Mutating a nanobody against the toxin RelE

The target was the bacterial addiction module toxin RelE: MAGDPTAWTVEWHTTASGQRPLRTFLEGLAGRNREEAIALIELVGRWGNQLRPPRSKPLGGRLFESRGHDVRIFYTFRPGRRIVLLDGLVKKRDQIPHDVLALVRRYQSEAEATSAR

The starting nanobody, numbered sequentially along its chain, was: QVQLQESGGGLVQAGGSLKLSCTASGLTFSKYSVGWFRQIARKKREFVASITYGFGEINYLDSVKGRFIISRDDAKNTLYLQMNSLKPEDTAVYYCAALAVSLPEDPVIFKYYWGQGTQVTVSS

Here is the predicted structure of the unmutated complex.
């Protein structure tokens, strides 16, 4: 079982224009939602690919959703035990909006293209 | 400034029980992910049990699930590990830990605070 301290390197996705979507998301959070987001990032970093339901849900194509009560954090794995945090959402309904998922898929593709170099 | 102090270790016969305690100063346990790790001689430190910040989700190493119970007393700022049905393979130094996450940094920095450890020896 993992849980080994500092086993995973957790990074912020940076877009071509220099934006950091998840970091900006966190800076806009307060109260319980911010605490929840921080806890989810911690769990992702501690457990990595061994984080299990209900805290982690695979979305296909190496995209994952870390799940709190109201907060969702999207992330993907990269070679070298790296995790890239793509974006976050405060959920207002049961399903993730399709436009949010499409955006997160674009961020994932960017992250995968950047690390090859 | 942050200090974690374990107690309650000792020698016990197989099948017996022990309850470990960890008190903290310089931090408030209810505001951190907290847990127990153990180090068996000549092996790396391994996860045993945790209570996750924010959610209160409890996780156990598979081999101790059903035998060990983690709990926290917020009024006493104390973390506990009740260890039942002890086996010789549970012999280890047990460490209390708290985890802080630093988020302005890229990569994210994970900072663990560790206690000094308490020896648990289970004889056959």
């Amino acid at each position: 079982m993992a849980g080994d301290p500092t086993a995973w390197t957790v990074e912020w996705h940076t877009t071509a224009s220099g934006q950091r979507p998840l970091r900006t998301f966190l800076e806009g959070l307060a109260g319980r939602n911010r605490e929840e987001a921080i806890a989810l990032i911690e769990l992702v970093g501690r457990w990595g690919n061994q984080l299990r339901p209900p805290r982690s849900k695979p979305l296909g194509g190496r995209l994952f959703e870390s799940r709190g009560h109201d907060v969702r954090i999207f992330y993907t794995f990269r070679p070298g035990r790296r995790i890239v945090l793509l974006d976050g959402l405060v959920k207002k309904r049961d399903q993730i909006p399709h436009d949010v998922l499409a955006l997160v898929r674009r961020y994932q593709s960017e992250a995968e293209a950047t690390s090859a170099r | 400034q942050v200090q974690l102090q374990e107690s309650g270790g000792g020698l016990v016969q197989a099948g017996g029980s022990l309850k470990l305690s960890c008190t903290a100063s310089g931090l408030t346990f209810s505001k951190y992910s907290v847990g127990w790790f153990r180090q068996i001689a000549r092996k790396k430190r391994e996860f045993v049990a945790s209570i996750t910040y924010g959610f209160g989700e409890i996780n156990y190493l598979d081999s101790v699930k059903g035998r060990f119970i983690i709990s926290r007393d917020d009024a006493k700022n104390t973390l506990y590990l009740q260890m039942n049905s002890l086996k010789p393979e549970d012999t280890a130094v047990y460490y209390c830990a708290a985890l802080a996450v630093s988020l302005p940094e890229d990569p994210v920095i994970f900072k663990y605070y560790w206690g000094q450890g308490t020896q648990v020896t289970v004889s056959s």

All structures and binding outcomes here are computed predictions, with no experimental measurement behind them.

In round 1, the nanobody mutation D106W reduced predicted binding. In CDR3, D106 had hydrogen-bonded to the backbone of RelE's W12. Tryptophan lay against the target's W12, R23 and L26 but gave up that bond, which the added bulk apparently could not replace. The starting design remained the baseline.

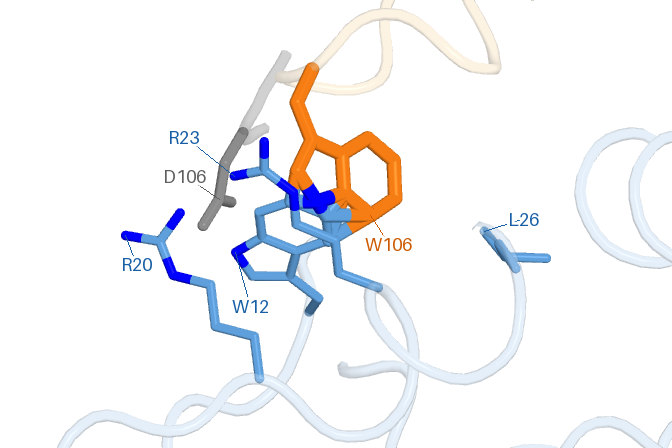
D106W is shown with target W12, R20, R23 and L26, the old side chain in gray, the new in orange and the target's residues in blue. Each close-up shows one of several predicted models, with close polar atoms joined by dashes; some don't hold up in repeat predictions, and the text doesn't count them.

Round 2 tried L99H, and predicted binding was greatly reduced. The CDR3 leucine had rested against E42 and R46 on a target helix, whereas histidine kept only E42. A polar ring may fit poorly against the carbon stems of these charged side chains.

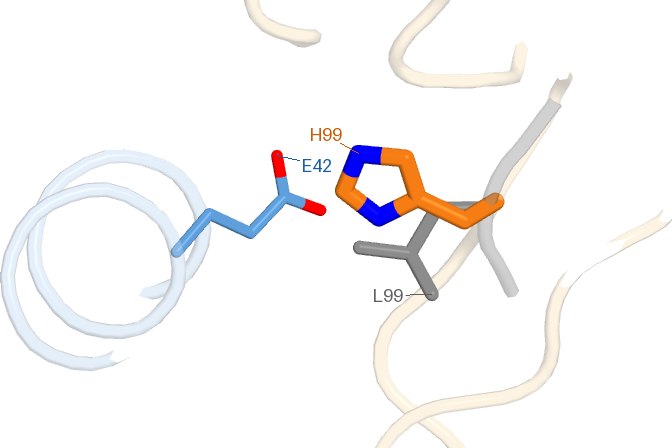
L99H is shown beside target E42.

D106Q, in round 3, improved predicted binding. Glutamine preserved the hydrogen bond to the backbone of RelE's W12 and also reached its E11 and R20. Being longer than aspartate yet still polar, it probably added contact without the trade that tryptophan had made. D106Q joined the baseline.

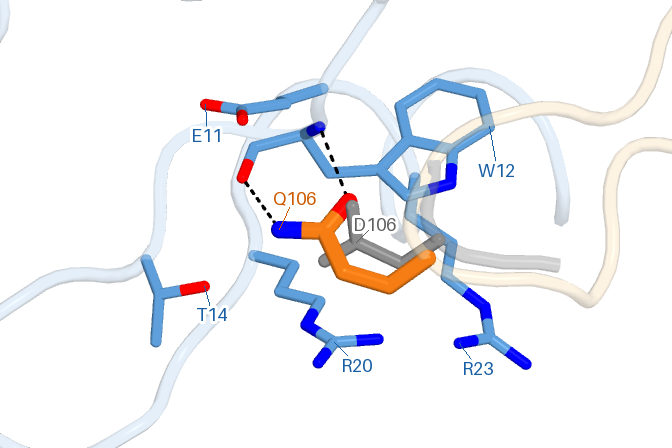
D106Q is shown with target E11, W12, R20 and R23.

In round 4, T52I in CDR2 reduced predicted binding. Both side chains touched the target's L43, so the local contacts did not explain the result. The cost may have arisen elsewhere, as nanobody N59 parted from RelE's W47, and nanobody L99 from its P5 and R46.

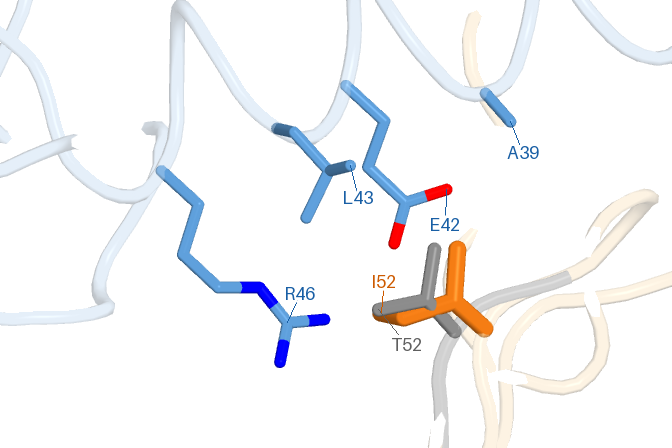
T52I is shown with target A39, E42, L43 and R46.

Round 5 combined Y53K, F55W and V108S, which greatly reduced predicted binding. In CDR2, K53 formed a salt bridge with RelE's E35, while W55 gained the target's H69 but lost its A39 and L43. In CDR3, S108 lacked valine's backbone pairing with target V10 and its contact with target W12. The nanobody also shifted, and its S33 lost a hydrogen bond to RelE's E42. No single mutation could be blamed.

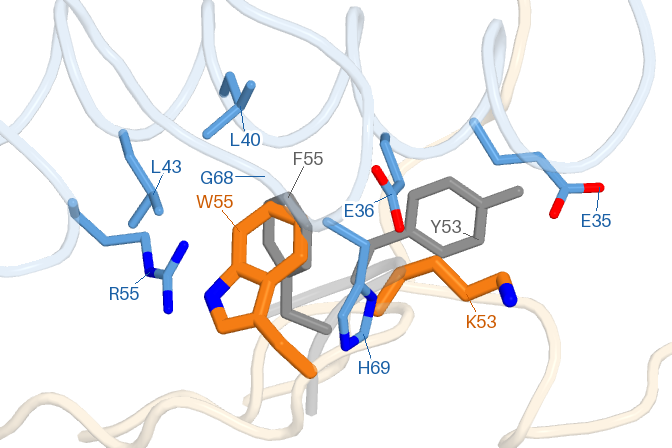
F55W and Y53K are shown with target E35, E36, L40, L43, R55 and H69.

With S50Y, F110N and Y112Q in round 6, predicted binding was greatly reduced. In CDR2, Y50 still met RelE's R46, but without serine's hydrogen bond. In CDR3, N110 bonded to the target backbone at W8 and V10 but gave up phenylalanine's contacts with target P5 and G45. Q112 lost tyrosine's hold on RelE's G3 and P5, and the nanobody moved. The new polar bonds evidently did not offset the combined losses.

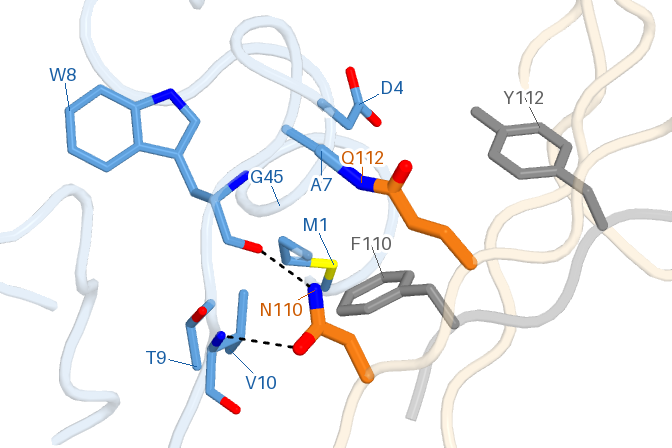
F110N and Y112Q are shown with target D4, A7, W8, V10 and G45.

P107E left predicted binding essentially unchanged in round 7. The CDR3 proline had leaned on RelE's T9, while glutamate only grazed that strand. With small gains and losses elsewhere, this suggested that the proline was dispensable. The baseline stayed as it was.

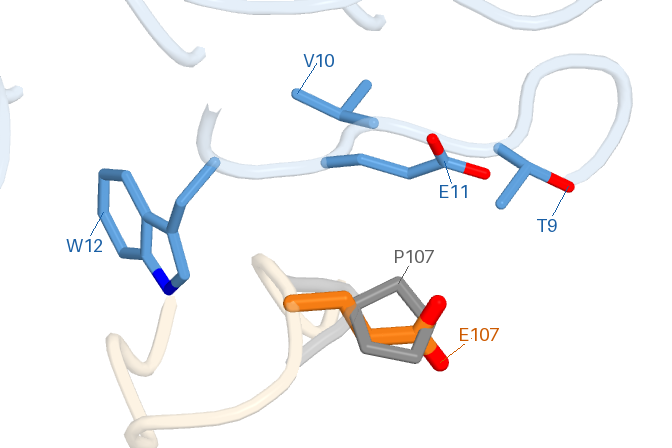
P107E is shown along target T9, V10, E11 and W12.

Round 8 tested F110S, which greatly reduced predicted binding. The phenylalanine had sat among RelE's P5, V10 and G45, a nonpolar patch that a small hydroxyl side chain would probably leave unfilled. The mutant could not be placed reliably on the target, so its contacts were unknown.

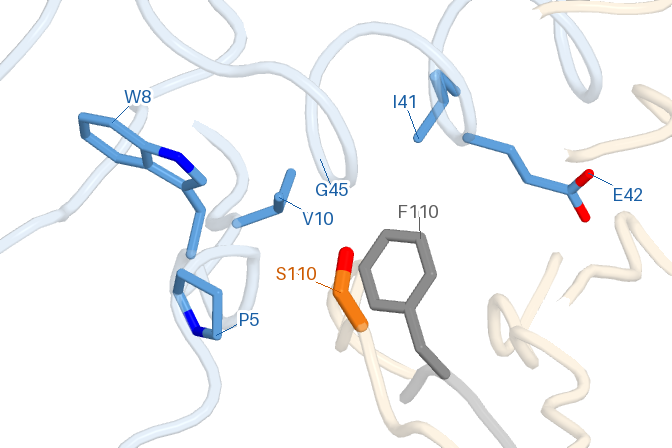
F110S is shown with target P5, V10, E42 and G45.

In round 9, G54F improved predicted binding. The CDR2 glycine had made no lasting contact, whereas phenylalanine lay along RelE's helical residues R32, E35, E36 and A39, and nanobody Y53 also reached that alanine. Covering unused surface was the likely benefit, since even charged residues offer carbon atoms to rest against. G54F was carried forward with D106Q.

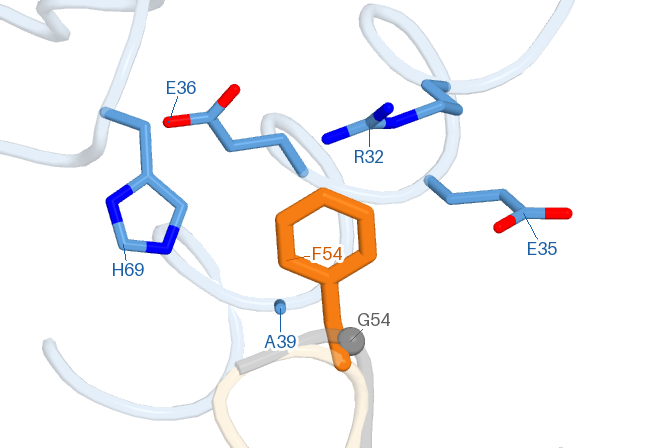
G54F is shown with target R32, E35, E36 and A39.

Round 10 brought P104G, P107L and Y112F together in CDR3, and predicted binding was improved. G104 kept the backbone hydrogen bond to RelE's R23 and added one to its W12. L107 extended from target T9 to E11, and F112 settled against target D4 and P5, where tyrosine had by then made only glancing contact. Nanobody V101 and V108 gained RelE's I38 and I41, respectively, although Q106 lost its hold on the target's E11 and W12. The loop may have fitted better as a whole, and all three mutations entered the baseline.

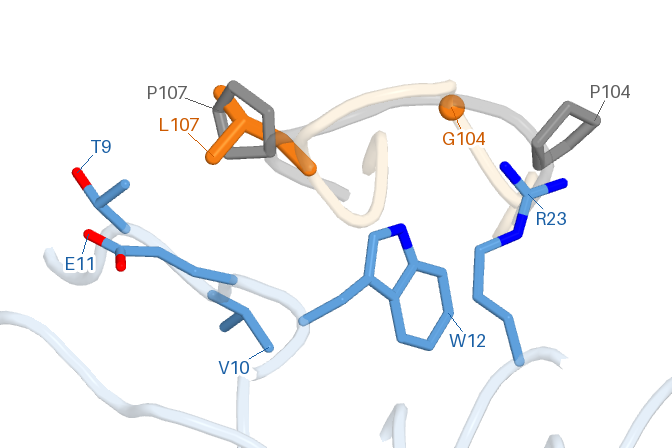
P107L and P104G are shown with target T9, E11, W12 and R23.

Predicted binding was about the same after N59S in round 11. The CDR2 asparagine had rested on RelE's W47, which the shorter serine scarcely reached. That contact seemed to contribute little, and the baseline kept N59.

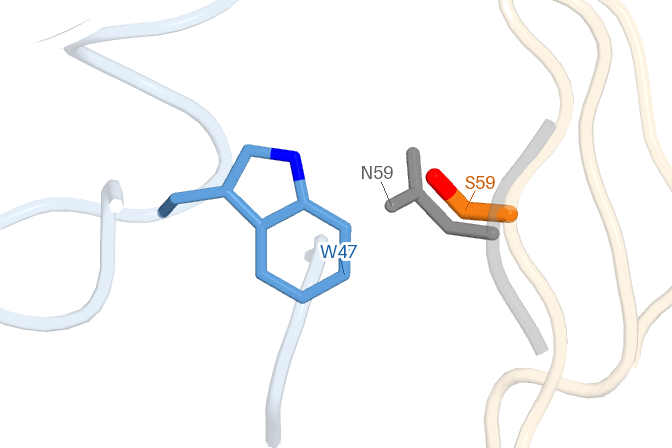
N59S is shown beside target W47.

In round 12, F54L left predicted binding essentially unchanged. Leucine covered the same target residues, R32, E35, E36 and A39, suggesting that hydrophobic bulk mattered more here than an aromatic ring. F54 was retained.

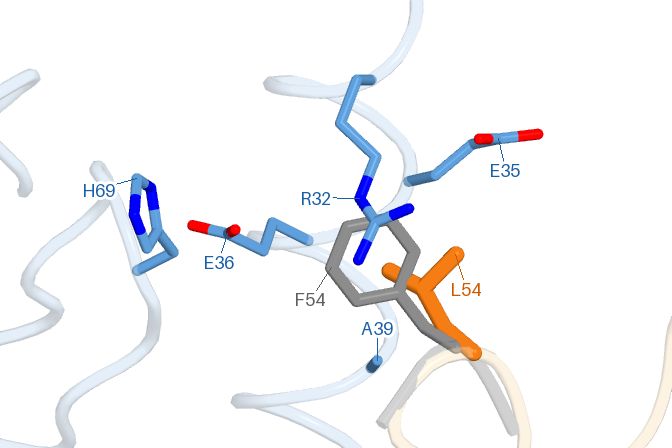
F54L is shown with target R32, E35, E36 and A39.

Round 13 introduced E105L, with no appreciable change in predicted binding. The CDR3 glutamate had only brushed RelE's W12, R20 and R23. Leucine bonded to target R20 through its backbone, so neither side chain appeared to do much. The mutation was not kept.

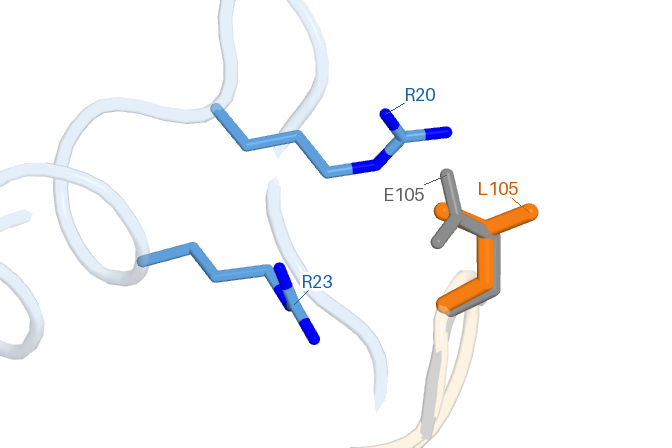
E105L is shown with target R20 and R23.

The reversion F112Y in round 14 left predicted binding about level. Tyrosine kept the contact with RelE's P5 and traded packing against its D4 for a hydrogen bond to its G3 backbone. Either ring served, which suggested that the gain in round 10 owed more to the other two mutations. F112 stayed in the baseline.

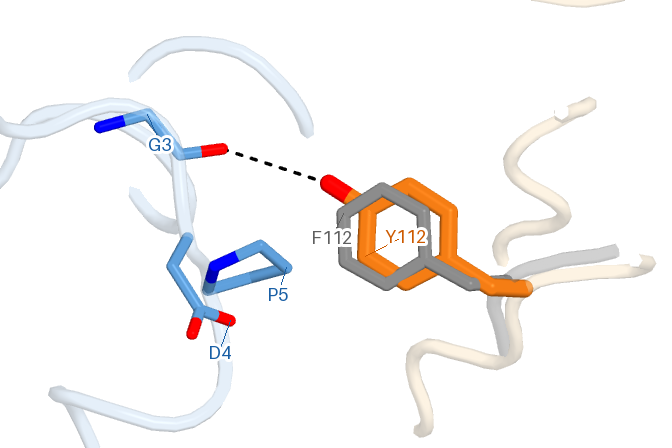
F112Y is shown with target G3, D4 and P5.

In round 15, predicted binding was reduced by L99P. Proline touched RelE's E42 but lost its P5 and R46, and the hydrogen bond from nanobody S50 to that arginine also disappeared. As with histidine, failing to span the site seemed costly.

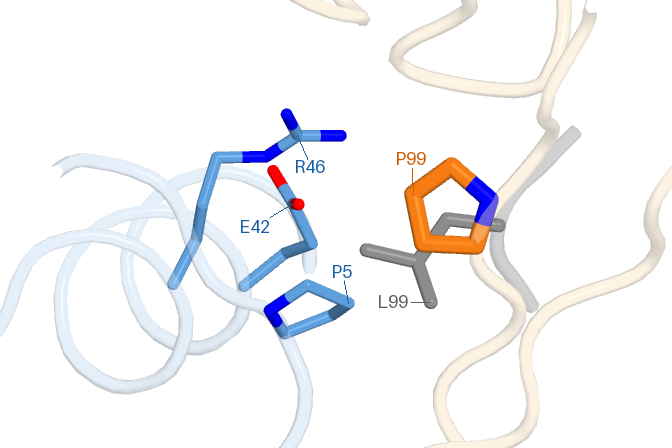
L99P is shown with target P5, E42 and R46.

F54P, in round 16, reduced predicted binding. Of the helical surface that phenylalanine and leucine had covered, proline reached only the target's E35. Like the original glycine, it was probably too small for this site.

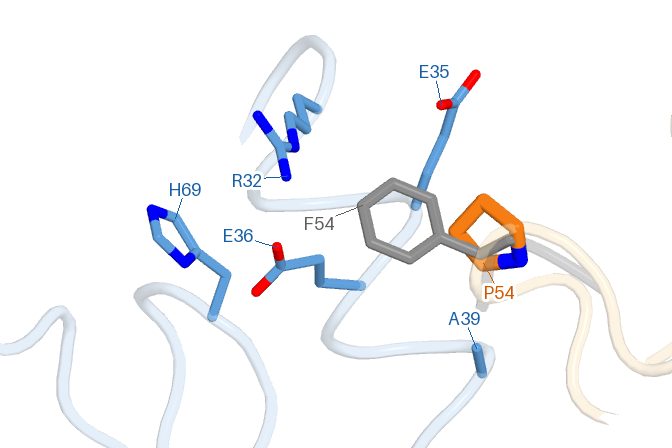
F54P is shown with target R32, E35, E36 and A39.

Round 17 combined S33N, F54L and L99T, and predicted binding was greatly reduced. In CDR1, N33 kept the hydrogen bond to RelE's E42 and added one to its A39 backbone. L54 now met only target E36 and L40, while nanobody F55 lost target E36 and A39. T99 hydrogen-bonded to RelE's E42 and R46 but lacked leucine's packing against its P5 and R46. Because F54L alone had been tolerated, the likelier causes were the other mutations or the combination. None was kept.

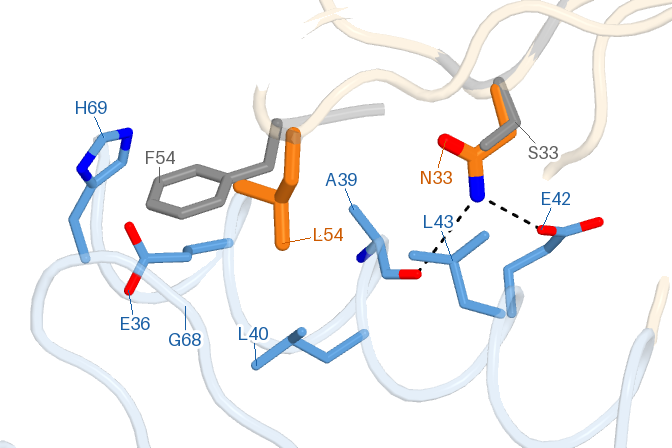
F54L and S33N are shown with target E36, A39, L40 and E42.

The best design overall was the baseline set in round 10, carrying G54F, P104G, D106Q, P107L and Y112F. Its predicted binding was greatly improved over the start, and its interface was modelled with confidence.

Its sequence was: QVQLQESGGGLVQAGGSLKLSCTASGLTFSKYSVGWFRQIARKKREFVASITYFFGEINYLDSVKGRFIISRDDAKNTLYLQMNSLKPEDTAVYYCAALAVSLGEQLVIFKFYWGQGTQVTVSS

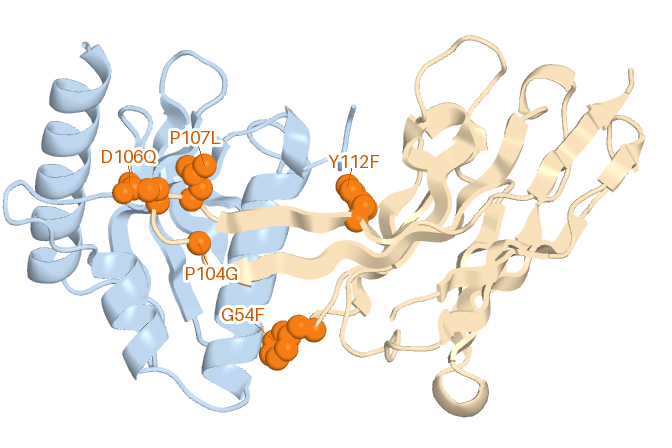
The whole final complex is shown with the target in pale blue, the nanobody in pale orange and the side chains that differ from the start as orange spheres.

Against RelE, the predictions favored hydrophobic coverage of its helical face and the adjoining strand. In CDR2, that meant phenylalanine or leucine at 54, alongside the retained T52 and F55. In CDR3, it meant leucine at 99 spanning target P5, E42 and R46, phenylalanine at 110 against target V10 and G45, and either phenylalanine or tyrosine at 112. Glutamine was preferred at 106, and G104 with L107 was favored as part of a group. The best design also kept V108 paired with the backbone of target V10, and polar links from S33, S50 and E57 to RelE's E42, R46 and R55, respectively, though none of these nanobody positions was mutated alone.

Nanobody positions 59, 105 and 107 tolerated the substitutions tried. The predictions disfavored proline at 54 or 99, histidine at 99, isoleucine at 52, tryptophan at 106 and serine at 110, as well as combinations that gained hydrogen bonds or a salt bridge while giving up established packing.